Designing a minibinder against a Venturia lipid transfer protein

Let's begin with a phenylalanine. It sits in a short loop between two strands of our target, the phosphatidylglycerol/phosphatidylinositol transfer protein from Venturia, and the first helix of our 89-residue minibinder rests against it. Every structure and binding outcome here comes from computer prediction, and none has been measured.

The target: MRFSSALLFTAITSAIALPTEVEEREVNKVHPLTYKSCGSTSDVLHVDSITLDHNPPIHGSNTIKVSGNLREAVTEGTKIAIRVKAGFLTVYHKELDLCDLAKSKMGMSCPIPAGQLDIKKEFEIPKRIPHANVKVALSGKLPNGKRLTCYNMDVGV

The starting binder: GFENITEEEKERLYKLLEEMKDKKEREAYEIIFRALLGDEEAVEEAVEIAAEFQKEENLSKDMREMIAAFLIYLGEDEEGRKLLEEKFN

The two are predicted to dock like this:
Amino acid sequence: MRFSSALLFTAITSAIALPTEVEEREVNKVHPLTYKSCGSTSDVLHVDSITLDHNPPIHGSNTIKVSGNLREAVTEGTKIAIRVKAGFLTVYHKELDLCDLAKSKMGMSCPIPAGQLDIKKEFEIPKRIPHANVKVALSGKLPNGKRLTCYNMDVGV
Amino acid sequence: GFENITEEEKERLYKLLEEMKDKKEREAYEIIFRALLGDEEAVEEAVEIAAEFQKEENLSKDMREMIAAFLIYLGEDEEGRKLLEEKFN
């Protein structure tokens, strides 16, 4: 009986002392991908899933897969806006021609037909980049004025 | 790319600087912050500091994120990429 009580008290005290190290490791943690639509059901692109072979991504080679559906074809003149933040700092903010990107990065020519869309893309994260939380805002607009998509993504690297 | 930093982001960077207690980290932060604001004379020293801090295991989250932002900015430019390759073997 006396041994049991002393051992329980010591174990409880030791468990309380450990939180300090957990807090220090928390400053170095990155988190897995989360994403949320900022658009509506009338958007031309509906994303069903975004997945990573390493989640969170690793320093080195990674693969992203996007599955979704296009209500209508993606045509020349479609624009996509990308804003990237590392922490709270904006590191990239550009409007790009989607069809040029699709051709140069994915070997896809416009028009991209309506229906099921499945994209697989490899990307590299250089080892020199410190671990950081990254936010990506992605939106797009077709030349006819319809919104292509709107997504906010949050991921550690 | 350094002009992408908004006035709101600059204000937040100044506030973080005021809160830093570690002299070494504060001095490093100031140099990288100057480079992010477009001071070309600070850029090479900022890269050297970023390379040295890559070896540090206990960097604050804010410092890591600022270094990450700086390296991403610098890598957008061909001259910046050359400097990174030279300093970050």

That phenylalanine is target Phe88. Nearby, the binder's fourth helix lies across target Leu89, Val91 and Pro130. All mutations are in the binder, each made on the running best.

(1) Grafting Arg64 to Ala onto the running best improves its predicted grip. In helix 4, the arginine hydrogen-bonds to target Asn28 and the backbone of Val27 and His131, whereas alanine simply touches Asn28. The binder shifts, and its Leu59 and Lys61 pair backbones with target Asn28 and Glu26. A small side chain probably lets the main chains approach. We keep Ala64.

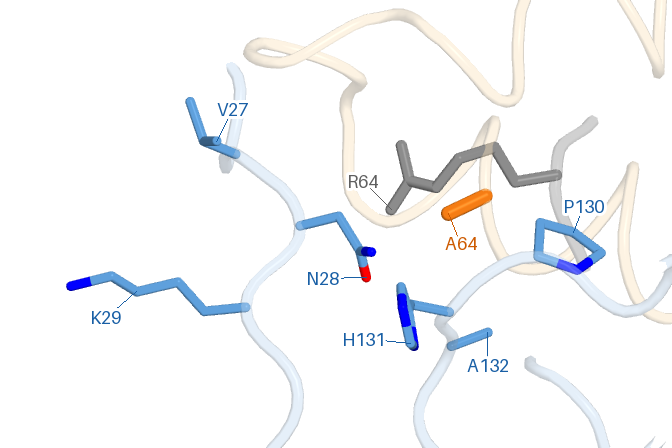
Arg64 to Ala, with the old side chain gray, the new one orange, and target residues including Val27, Asn28 and His131 blue. Each close-up shows one of several predicted models, with close polar atoms joined by dashes; some don't hold up in repeat predictions, and the text doesn't count them.

(2) Looking at Ile72 to Leu, the computed binding verdict is unfavorable. This helix 4 side chain leaves target Val91 for Ile129, and binder Tyr73 loses its hydrogen bond to target Thr90. The two isomers are similarly greasy, so the position of the branch seems to matter.

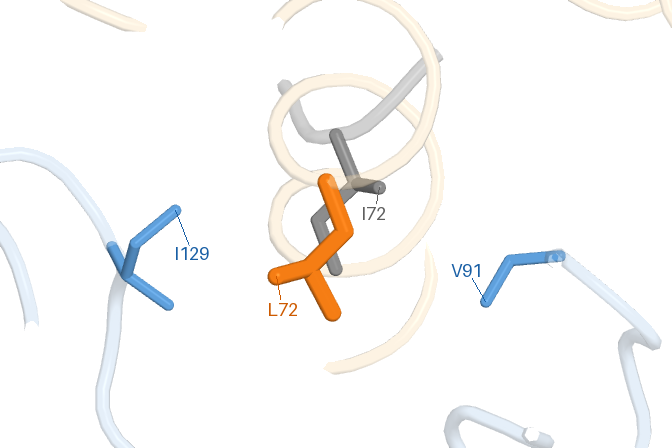
Ile72 to Leu, with target Val91 and Ile129.

(3) For Asn58 to Tyr, the direction of predicted binding is downward. The loop asparagine's backbone hydrogen-bonds to target Arg25, which the tyrosine only grazes. Next door, binder Leu59 loses its pairing with target Asn28, suggesting that the ring unsettles this loop.

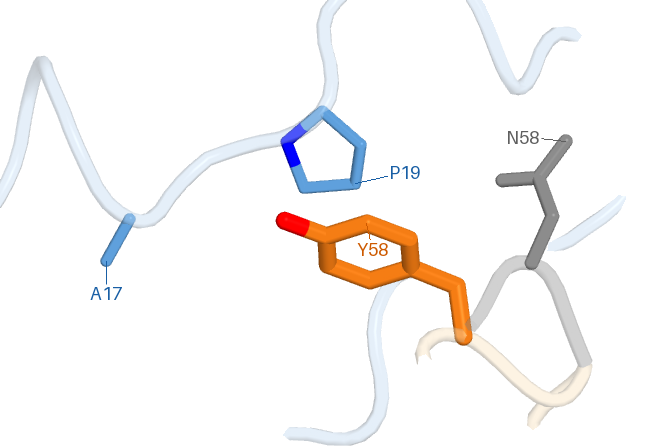
Asn58 to Tyr near target Ala17 and Pro19, with the old binder laid onto the new pose.

(4) Versus the running best, Glu25 to Arg with Glu65 to Thr is predicted to bind far worse. Reversing the charge in helix 2 removes a salt bridge to target Arg25. In helix 4, threonine trades contact with target Gly87 for a hydrogen bond to Asn28. The binder moves and loses its backbone pairings with target Glu26 and Asn28. Either mutation could be responsible.

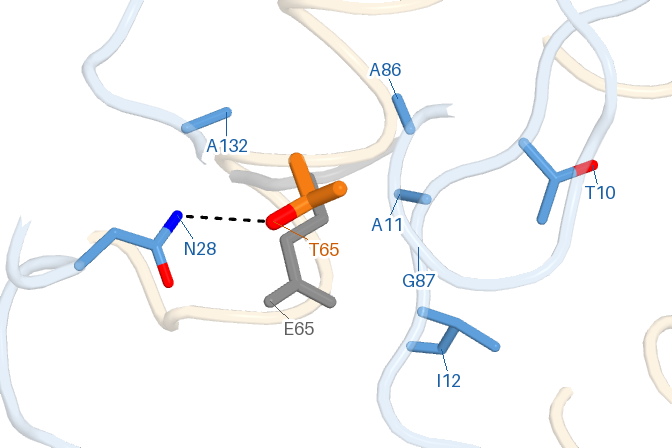
Glu65 to Thr near target Asn28, Ala86 and Gly87, with the old binder laid onto the new pose.

(5) With Leu71 to Ala and Tyr73 to Val, the modelled hold is firmer than the running best's. Both helix 4 side chains shrink yet still reach target Pro130 and Val91, respectively. The tyrosine's hydrogen bond to the target Thr90 backbone goes, while binder Asn4 settles against target Thr90 and Tyr92. Less bulk may let the binder's N-terminal loop come closer. We carry both forward.

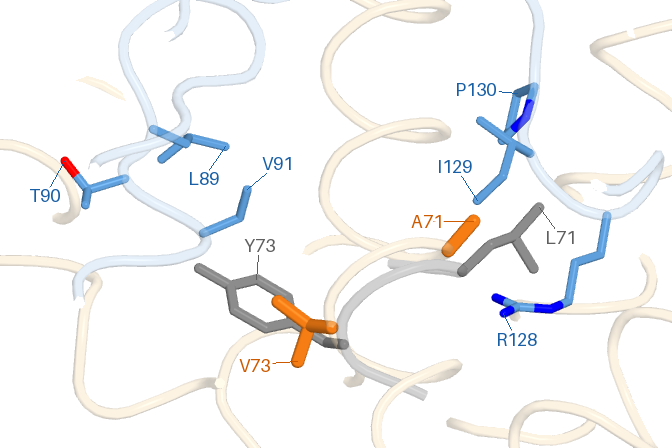
Leu71 to Ala and Tyr73 to Val, with target Thr90, Val91 and Pro130.

(6) With Glu44 to Lys, Ala64 to Arg and Val73 to Tyr, predicted affinity decreases sharply. Position 44, in helix 3, has no lasting contact either way. Tyrosine recovers its bond to target Thr90, but arginine lies against target His131 instead of Asn28. The Arg25 salt bridge and the backbone pairings along that target loop disappear, which may outweigh the recovered bond.

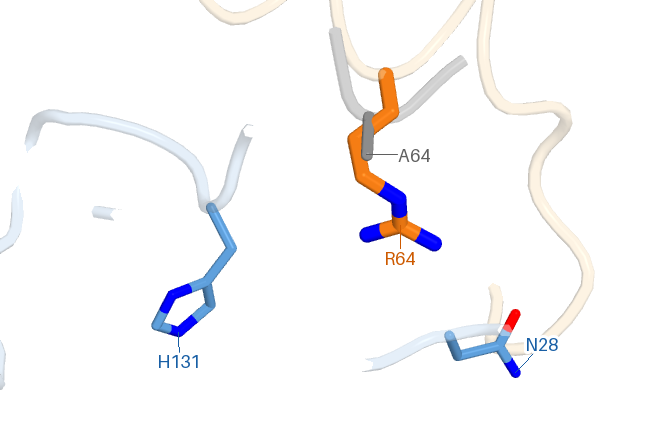
Ala64 to Arg, with target Asn28 and His131.

(7) Grafting on Leu13 to Trp, Ile67 to Trp and Asn89 to Trp greatly loosens the predicted grip. Position 13, in helix 1, still meets target Phe88 and Leu89, and position 67, in helix 4, still meets target Pro130. The terminal tryptophan finds no stable partner. The rings reach nothing new and may crowd places that smaller side chains already fill.

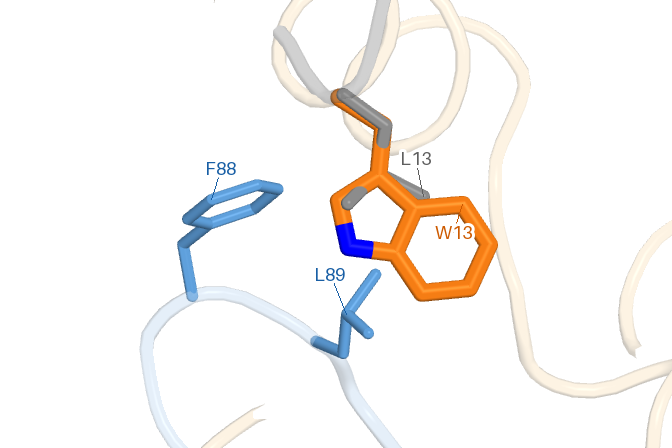
Leu13 to Trp, with target Phe88 and Leu89.

(8) Looking at Leu36 to Met with Ala68 to Ser, the computed verdict is strongly unfavorable. Position 36, in helix 2, loses a faint contact with target Leu89. In helix 4, alanine skims target Ala86, Pro130 and Ala132, while serine hydrogen-bonds to the Pro130 backbone. The binder shifts, dropping links to target Arg25 and Asn28. A hydroxyl may suit this nonpolar patch poorly, though we cannot separate the mutations.

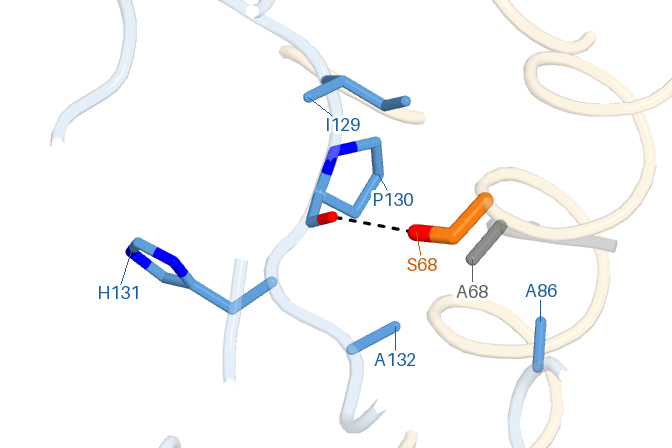
Ala68 to Ser, with target Ala86, Pro130 and Ala132.

(9) For Glu9 to Trp, predicted binding heads steeply downward. This helix 1 glutamate lies along target Phe88, Leu89 and Thr90, hydrogen-bonding to the threonine's backbone and side chain. With tryptophan, the binder cannot be placed reliably, so we have no new contacts to read. Presumably a bulky indole cannot replace the carboxylate as a hydrogen bond acceptor.

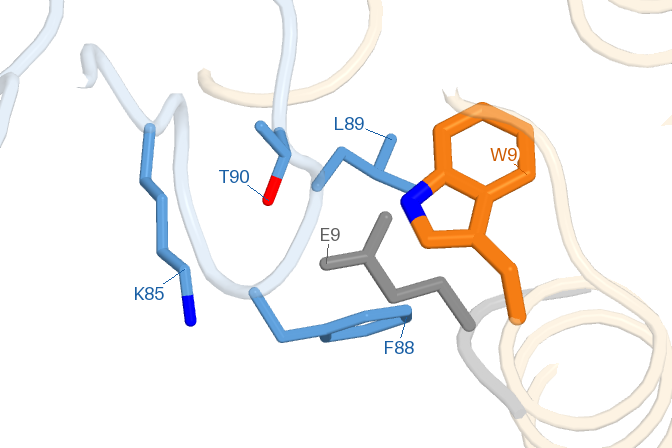
Glu9 to Trp near target Phe88, Leu89 and Thr90, with the variant laid onto the earlier design's pose.

(10) Versus the running best, Asn4 to Asp with Ala64 to Arg is expected to bind worse. The aspartate gains a salt bridge to target Lys94 and a hydrogen bond to the His93 backbone. Arginine, however, hardly reaches target Asn28, and the shifted binder loses its bonds to target Arg25, Glu26 and Asn28. Those losses echo design 6, making arginine the likelier culprit.

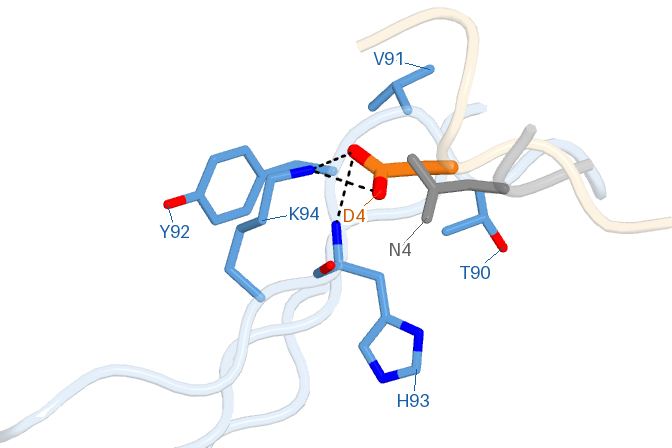
Asn4 to Asp, with target Tyr92, His93 and Lys94.

(11) With Asn4 to Asp, Gln54 to Ile and Ala68 to Leu, the modelled hold is firmer. As the pose adjusts, aspartate again engages target His93 and Lys94. In helix 3, where glutamine only brushes target Pro130, isoleucine rests on both it and Arg128. Leucine turns alanine's glancing contacts into packing against target Ala86, Ala132 and Val157. Charge pairing and nonpolar filling may both contribute, and we keep all three.

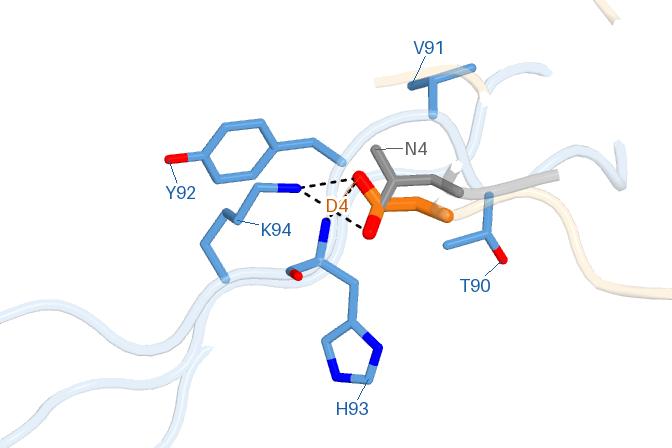
Asn4 to Asp beside the target strand from Thr90 to Lys94.

(12) With Asp4 to Phe and Ile72 to Tyr, predicted affinity decreases. Phenylalanine spreads along the target strand but forfeits the His93 hydrogen bond and Lys94 salt bridge. Tyrosine reaches beyond target Val91 to Ser14, Val84 and Tyr92. Binder Glu3 also loses its bridge to target Lys94, so broader packing apparently fails to repay the polar losses.

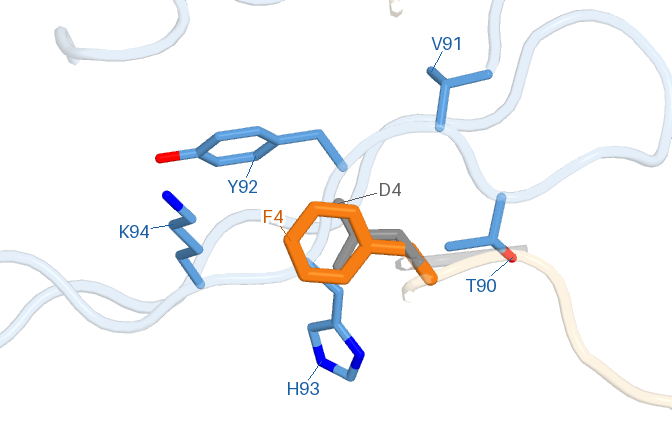
Asp4 to Phe beside target Thr90 through Lys94, with the old binder laid onto the new pose.

(13) Grafting on Lys21 to Glu and Glu65 to His loosens the computed grip. Loop position 21 has no persistent target contact before or after, and histidine keeps target Gly87 while adding Ala86. The contacts do not explain this result.

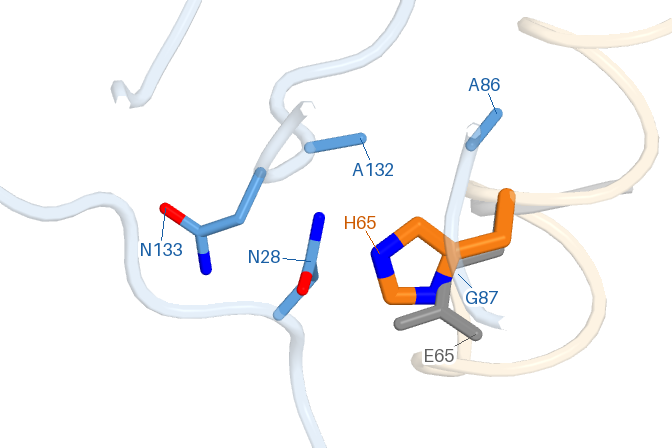
Glu65 to His, with target Ala86 and Gly87.

(14) Looking at Ile5 to Phe with Ala51 to Lys, the predicted verdict is unfavorable. Loop position 5 exchanges its backbone pairing with target Thr90 for contact with Leu89, while position 51, in helix 3, stays unengaged. The pose shifts, and binder Gly1 loses its pairing with target Val91. The ring may pull the binder's N-terminus out of register.

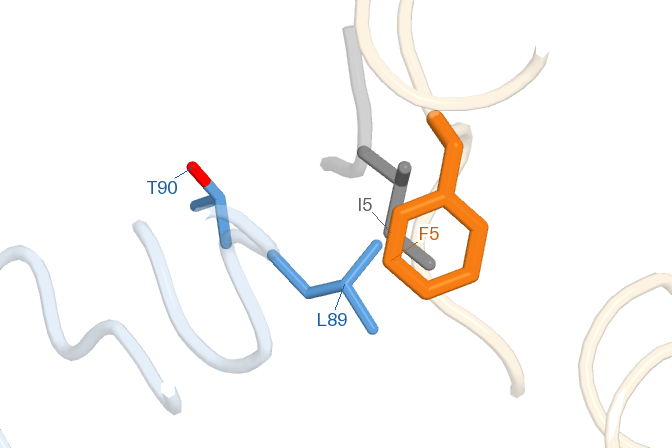
Ile5 to Phe, with target Leu89 and Thr90.

(15) For Asp4 to Asn, Ala51 to Lys and Ala64 to Gln, the direction of predicted binding is sharply downward. Neutral asparagine keeps the packing but loses the bonds to target His93 and Lys94, and binder Glu3 loses its salt bridge too. Lysine just grazes target Arg128, and glutamine leaves target Asn28 for Pro130. Lost charge at 4 and added bulk at 64 are both plausible causes.

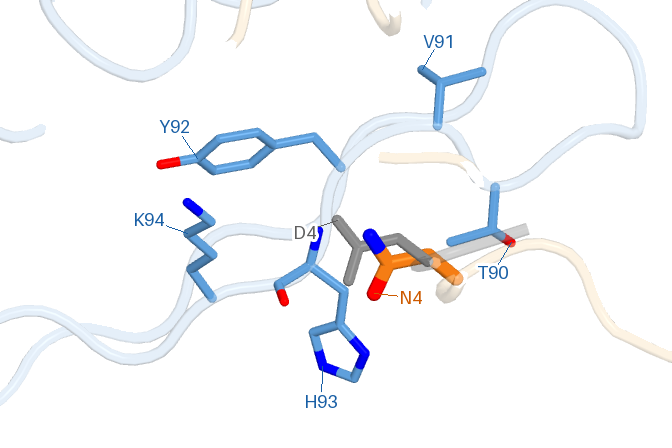
Asp4 to Asn, with target Tyr92, His93 and Lys94.

The overall best is design 11, predicted to bind far better than the start, with a confidently modelled interface. It carries Asp4, Ile54, Ala64, Leu68, Ala71 and Val73.

Its sequence: GFEDITEEEKERLYKLLEEMKDKKEREAYEIIFRALLGDEEAVEEAVEIAAEFIKEENLSKDMAEMILAFAIVLGEDEEGRKLLEEKFN

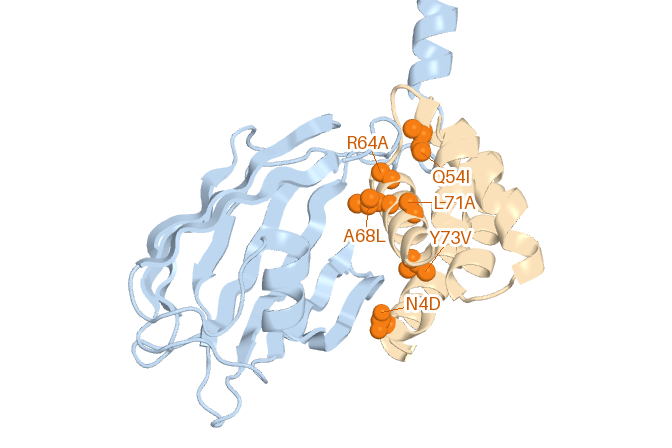
The final complex, with the target pale blue, the binder pale orange, and side chains that differ from the start as orange spheres.

So what does this target want? Along its strand from Thr90 to Lys94, the predictions favor backbone pairing and acidic side chains: binder Glu9 at target Thr90, and binder Glu3 and Asp4 at target Lys94. At the target loop from Arg25 to Asn28, they favor a glutamate at binder position 25 and a small residue at 64.

Elsewhere they favor aliphatic packing: binder Leu13 and Leu16 on target Phe88, binder Ile72 and Val73 on target Val91, binder Ile54 and Ile67 on target Pro130, and binder Leu68 among target Ala86, Ala132 and Val157.

Bearing in mind that many mutations come only in groups, the predictions argue against removing those acids, lengthening the side chain at binder position 64, or placing large aromatic rings where a smaller residue already fits.